# Substitutions in a minibinder against a Sporomusaceae metallophosphoesterase

The binder covers a patch of a Sporomusaceae metallophosphoesterase where a helix rich in aromatic side chains lies beside hydrophobic strand residues and charged loops. All structures and binding effects here are computed predictions, with no experimental measurement behind them.

Target sequence: MKRLGILSDTHGNLQLLKQAVEETGPVDMWLHAGDYIRDARWLATWCPVPVIAVAGNCDRPGDGKVEEFVEIENLLIWLTHGHRQHVKNGRGDLVWWAEQYGAQIAVYGHTHQNENQVQNSVLIFNPGSLDHFRDEAPSWGRVSIENGKVVEAEILHFQGFEPFSIEK

Starting binder, 72 residues: SLWEAFRAANAASGGSLTPPRFLASNSALRNRVARIDQQHPGELRSIYERYESGELSDEEFLRRIEAELARQ

This is the structural model for those sequences.
Amino acid sequence: MKRLGILSDTHGNLQLLKQAVEETGPVDMWLHAGDYIRDARWLATWCPVPVIAVAGNCDRPGDGKVEEFVEIENLLIWLTHGHRQHVKNGRGDLVWWAEQYGAQIAVYGHTHQNENQVQNSVLIFNPGSLDHFRDEAPSWGRVSIENGKVVEAEILHFQGFEPFSIEK
Amino acid sequence: SLWEAFRAANAASGGSLTPPRFLASNSALRNRVARIDQQHPGELRSIYERYESGELSDEEFLRRIEAELARQ
């Protein structure tokens, strides 16, 4: 079994990033879908497993690759931030390119909204954001692969976190 | 050429490849497609869509993709 930790849109929240890594438990690799790629590089300075990251729309040109492909047990994972695929307007462009690349998993970010769904036989996975200025709870992800199949894909939240509720 | 490389790969696989699958199965070619799409948005997609609609043959598709990949 291979476990992938998945982060995106960490926006410099390094203490929350560290806490998320600690709460995830053991993984074989971290993926980071951008905003900011430098946060993934910081993770790589102390995390004992590979960290694969792409640049998002808030990263500077030349900060890193904007697309990455990772192959695990003959599953192809496409890692992109999603802004070039217009993910705020729907998932059509993302799914179409995933099909052209032959990817079984498309990992993206940009929207700060987590998503864990299968469309056209492609797992569409957005871990959400660690940016705490939004109404949604901070989140990240974990995907488990065994025998060439996704056996678990999960959106994670900090332990003890309760979404802020409107009080009367 | 991509056309000649495709024919060789397809023959070796017993005729099971399509041009898009050939491009996807080669990590270097897949990465170049992604890079060119980044640099010239929409141009490669137009060629893919014309192939999917039946307008372009296998050879015409690959020759047009090759021309776009040569642009850097």

At the start, the binder's helices 2 and 3 cover target F69, L76 and Y101, and helix 3 also reaches the loop residues V66, E67 and R84. Helix 4 meets target D93, W96, W97 and Q100. Every substitution is in the binder, and each variant is built on and compared with the best design so far.

## A to G at position 24, R to Y at position 30, D to E at position 37

This variant scores far below the starting design. Previously, binder A24 touched target Y101, R30 lay against F69, L76 and Y101, and D37 formed a salt bridge with R84. Glycine removes a packing methyl and may loosen helix 2, but the variant has no reliable placement to show which change matters.

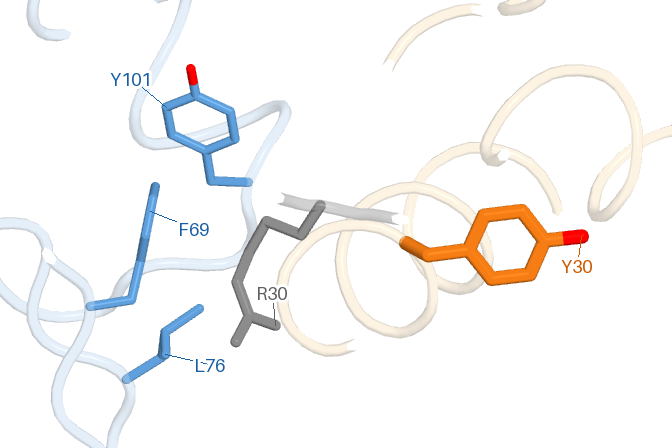
R to Y at position 30 near target F69, L76 and Y101, with the old side chain gray, the new one orange and target residues blue. In every panel, a dashed line is a polar contact in that particular model; the discussion ignores those that don't recur across predictions.

## A to V at position 24, A to P at position 34

Predicted affinity decreases sharply. Both alanines rested on target Y101, and binder A34 also met E67 and F69. The new contacts are uncertain, though valine may crowd its site and proline probably disrupts the backbone hydrogen bonding of helix 3.

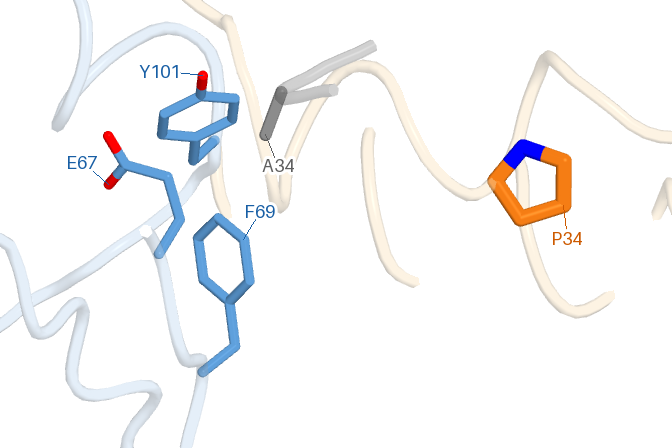
A to P at position 34, overlaid on the earlier pose, near target E67, F69 and Y101.

## A to V at position 34, D to W at position 37

The pair is computed to be highly unfavorable, and the model cannot settle on a pose. Tryptophan cannot replace the salt bridge from binder D37 to target R84, and valine adds bulk where alanine sat against E67, F69 and Y101. Either could contribute.

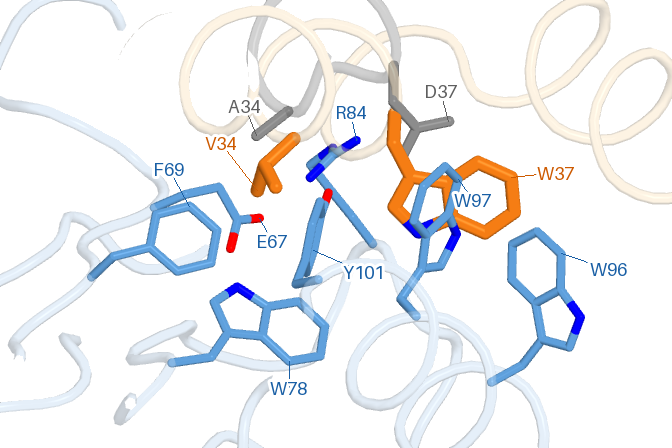
A to V at position 34 and D to W at position 37, overlaid on the earlier pose, near target F69, R84, W97 and Y101.

## D to R at position 37, Q to L at position 38

This variant comes out far behind in the prediction. Binder D37 paired with target R84, while Q38 leaned on V66 and R84. No dependable pose emerges, but repulsion between the new arginine and target R84 is plausible.

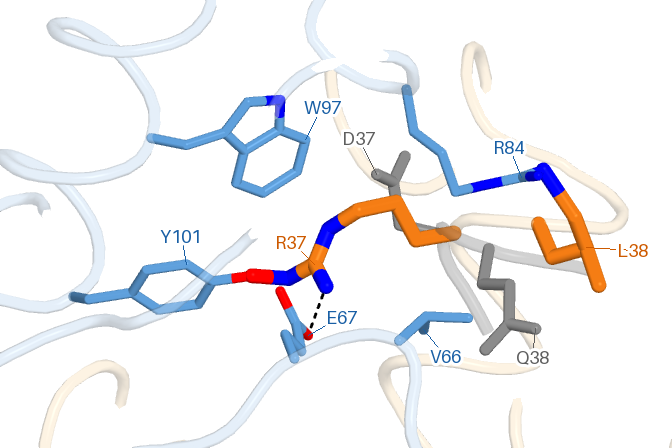
D to R at position 37 and Q to L at position 38 near target V66, R84 and W97.

## D to R at position 37, Q to K at position 38

These substitutions are predicted to destabilize the complex greatly. Two positive side chains replace binder residues that touched target R84, itself positive, which suggests a charge mismatch. The binder's placement is unresolved, and the starting design remains the best so far.

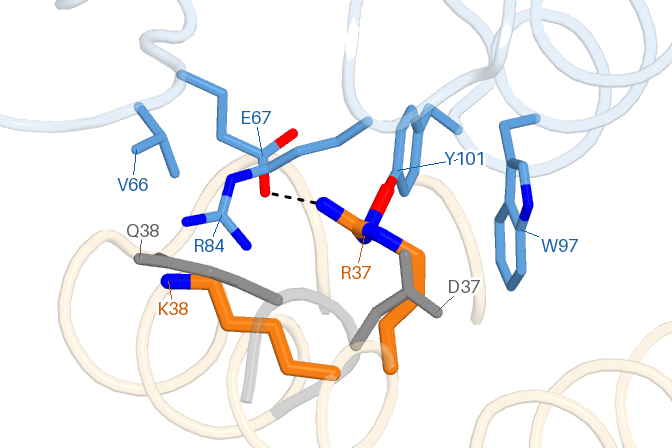
D to R at position 37 and Q to K at position 38 near target V66, R84 and W97.

## R to V at position 30, I to L at position 36, G to A at position 42

Predicted affinity increases greatly, and all three substitutions are carried forward. Binder R30 had covered target F69, L76 and Y101, whereas V30 only grazes V66 and E67. The binder shifts, bringing R21 onto F69 and L76 and P20 onto Y101, while its V33 leaves W97 and A34 leaves E67 and F69.

The shorter valine may make room for helix 2 on this hydrophobic patch. Positions 36 and 42 make no lasting target contact before or after, but leucine and alanine favor helices and may share the credit.

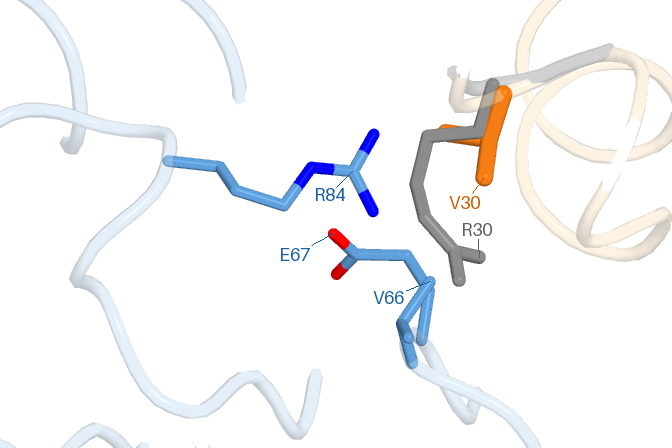
R to V at position 30, with the old binder overlaid on the new pose, near target V66, E67 and R84.

## A to N at position 24, A to W at position 34, Y to S at position 48

The variant scores far below the best design so far and cannot be placed reliably. Binder A24 fitted against target E67, F69 and Y101, A34 skimmed R84, and Y48 lay across W96, W97 and Q100. Losing the tyrosine ring or putting a polar amide against aromatics could be costly, while the tryptophan's effect cannot be separated.

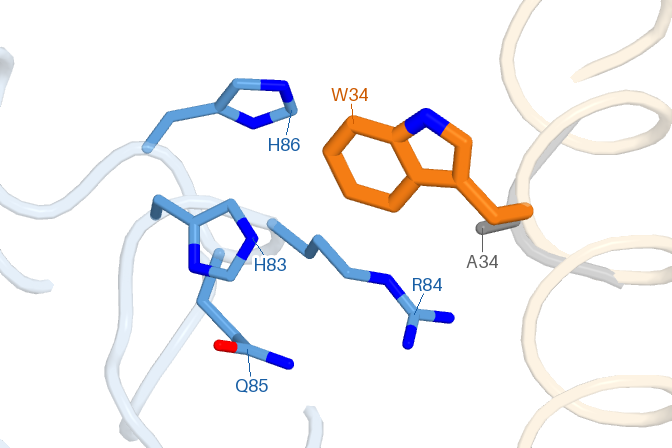
A to W at position 34, overlaid on the earlier pose, near target H83, R84, Q85 and H86.

## A to R at position 8, S to V at position 27

This pair comes out behind in the prediction. Binder position 8 has no stable target contact with either residue. S27 brushed target G64, K65 and V66, whereas V27 packs against F69, and binder A24 loses E67. The contacts do not clearly explain the decline.

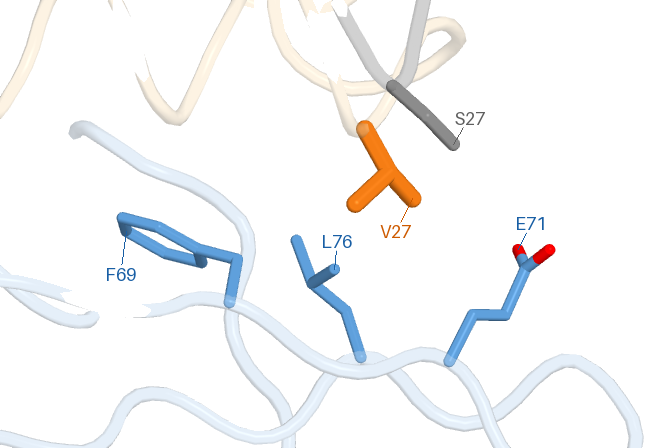
S to V at position 27, with the old binder overlaid on the new pose, near target F69, E71 and L76.

## V to R at position 30, E to Q at position 49

A large decrease in predicted affinity follows. The restored arginine reclaims target F69, L76 and Y101, and the binder shifts: P20 and R21 lose their packing there, and A34 returns to its original partners. This supports the idea that R30 competes with helix 2. However, Q49 also loses the hydrogen bond that binder E49 made to target W96, so both substitutions may matter.

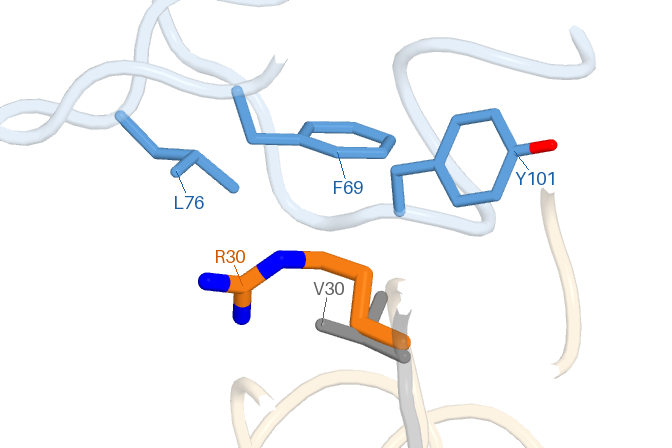
V to R at position 30, with the old binder overlaid on the new pose, near target F69, L76 and Y101.

## D to K at position 37, E to D at position 49

The combination is computed to be very unfavorable, with no trustworthy pose. Binder D37 rested on target W97, and E49 hydrogen-bonded to W96. Lysine brings positive charge near target R84, and the shorter aspartate may fall short of W96.

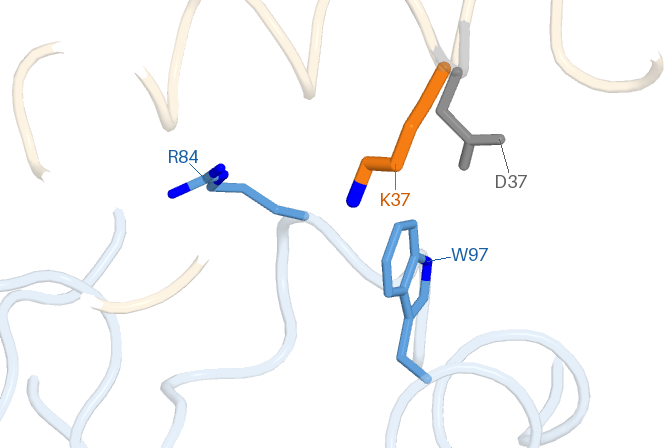
D to K at position 37, overlaid on the earlier pose, near target R84 and W97.

## A to L at position 34, D to R at position 37

This variant scores far below the best design so far. Binder L34 packs against target E67 and F69, where alanine only skimmed R84. R37 keeps the W97 contact, adding a salt bridge to E67 and a hydrogen bond to Y101. Yet the binder shifts, pulling P20 off Y101 and R21 off F69 and Y101, toward E71 and N74. The new polar bonds apparently do not repay that lost packing.

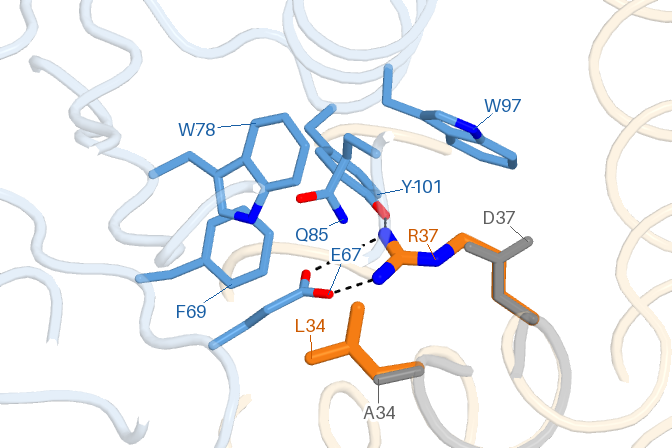
A to L at position 34 and D to R at position 37, with the old binder overlaid on the new pose, near target E67, F69, W97 and Y101.

## Q to A at position 39, E to W at position 52

The pair is predicted to stabilize the complex, and both substitutions are kept. Binder E52 hardly reached target E99 and Q100, whereas W52 packs against Q100 and hydrogen-bonds to its side chain and backbone. Removing a negative charge near E99 may also help. Position 39 has no persistent target contact either way, and binder A24 loses E67.

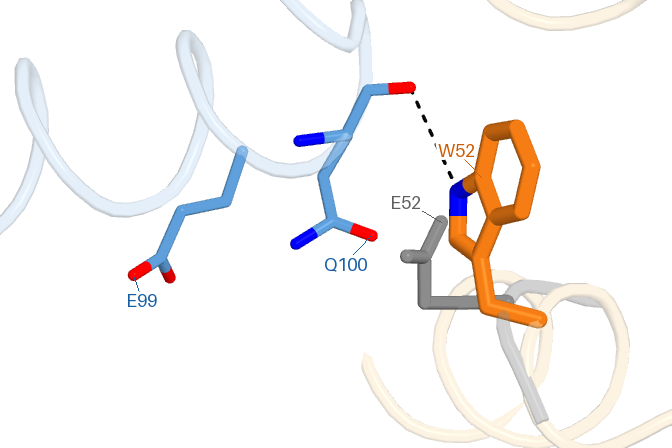
E to W at position 52 near target E99 and Q100.

## A to P at position 24, R to N at position 45

Predicted affinity decreases steeply, and the pose is uncertain. Binder A24 sat on target F69 and Y101, while R45 formed a salt bridge with D93 and lay along W96. Proline may distort helix 2, and asparagine lacks arginine's charge and reach.

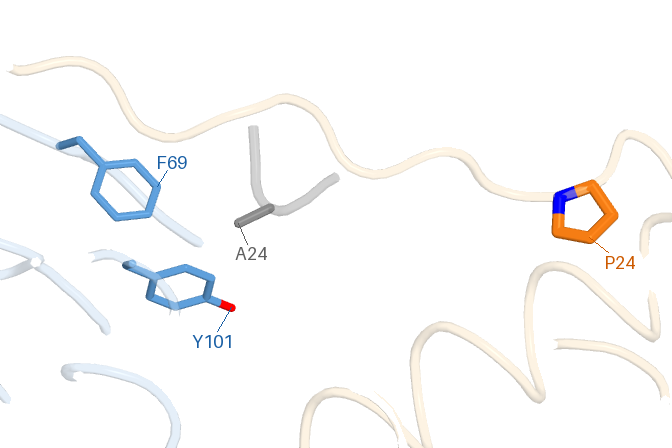
A to P at position 24, overlaid on the earlier pose, near target F69 and Y101.

## V to D at position 30, A to Y at position 34, L to I at position 44

In the prediction, this variant comes out far behind. Binder V30 packed against target E67, but D30, possibly repelled by that glutamate, only brushes V66 and R84. Y34 makes fuller contact with R84 than alanine did, while I44 loses leucine's hold on W97. The binder shifts, and its P20 leaves Y101.

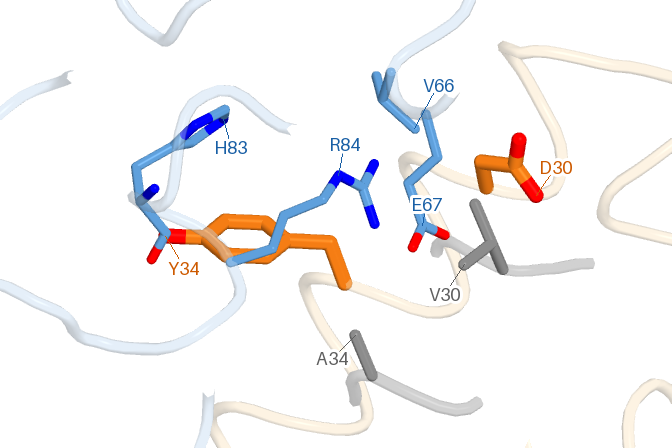
V to D at position 30 and A to Y at position 34 near target V66, E67 and R84.

## N to S at position 31, A to T at position 34, L to P at position 44

Together these are predicted to destabilize the complex severely. Binder N31 and A34 touched the target loops lightly. Now S31 hydrogen-bonds to the backbone of target E67, and T34 bonds to E67 and packs against it and R84. However, P44 nearly loses W97 and probably distorts helix 4, while binder P20 leaves Y101 and R21 leaves F69 and Y101.

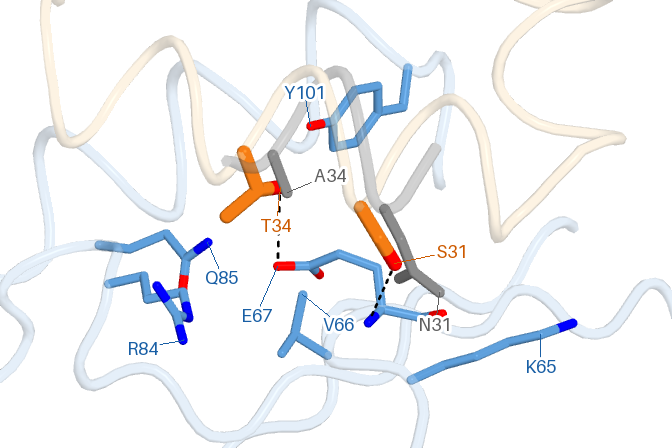
N to S at position 31 and A to T at position 34, with the old binder overlaid on the new pose, near target V66, E67 and R84.

## A to W at position 34, W to Q at position 52

This variant scores above the best design so far, and both substitutions are kept. Binder W34 packs against target R84, which alanine merely grazed, and an indole ring suits arginine's flat, charged end. Q52 retains the packing and backbone hydrogen bond at target Q100 but loses the side-chain bond. Binder R21 gains a hydrogen bond to the Y101 backbone, N31 gains one to R84, and V30 moves from E67 to V66.

Neither substitution is tested alone. The result does suggest that the earlier W34 variant suffered from its changes at positions 24 and 48.

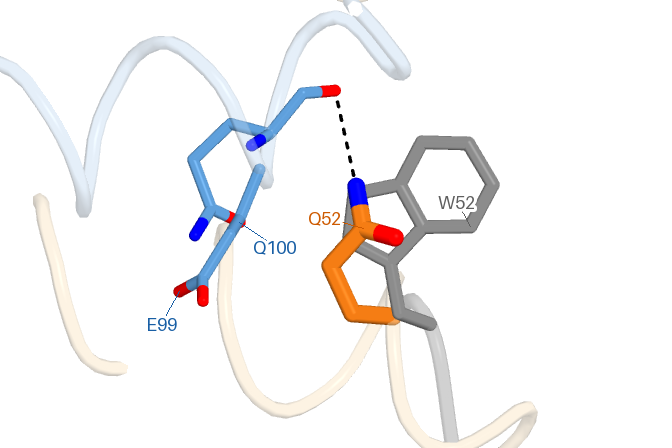
W to Q at position 52 near target E99 and Q100.

## The resulting design

That last variant is the best overall, scoring far above the start with a confidently predicted interface. It carries V30, W34, L36, A39, A42 and Q52.

Final binder: SLWEAFRAANAASGGSLTPPRFLASNSALVNRVWRLDQAHPAELRSIYERYQSGELSDEEFLRRIEAELARQ

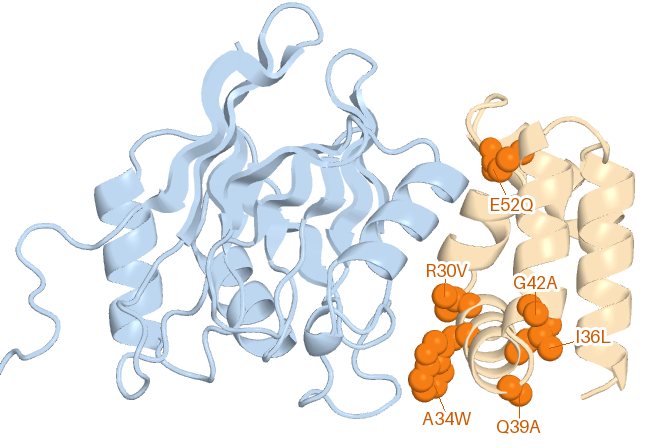
The whole final complex, with the target pale blue, the binder pale orange and side chains that differ from the start as orange spheres.

## What this target wants from a binder

The predictions favor covering target F69, L76 and Y101 with helix 2, using binder P20, the long side chain of R21 and the small A24. A compact hydrophobic residue at position 30 appears to permit this. At the target's loops, they favor aromatic W34 and hydrogen-bonding N31 against R84, with Q38 bonding to H86.

Along the target helix, the favored design places D37, L44 and aromatic Y48 against W97, positive R45 against D93 and W96, and E49 within hydrogen-bonding reach of W96. Position 52 suits a neutral side chain that packs and hydrogen-bonds at Q100.

The predictions disfavor variants that replace A24 or D37, put a charge at position 30, introduce proline within the contacting helices, or trade aromatic packing for scattered polar bonds. Because every variant combines substitutions, these preferences remain inferences for any single position.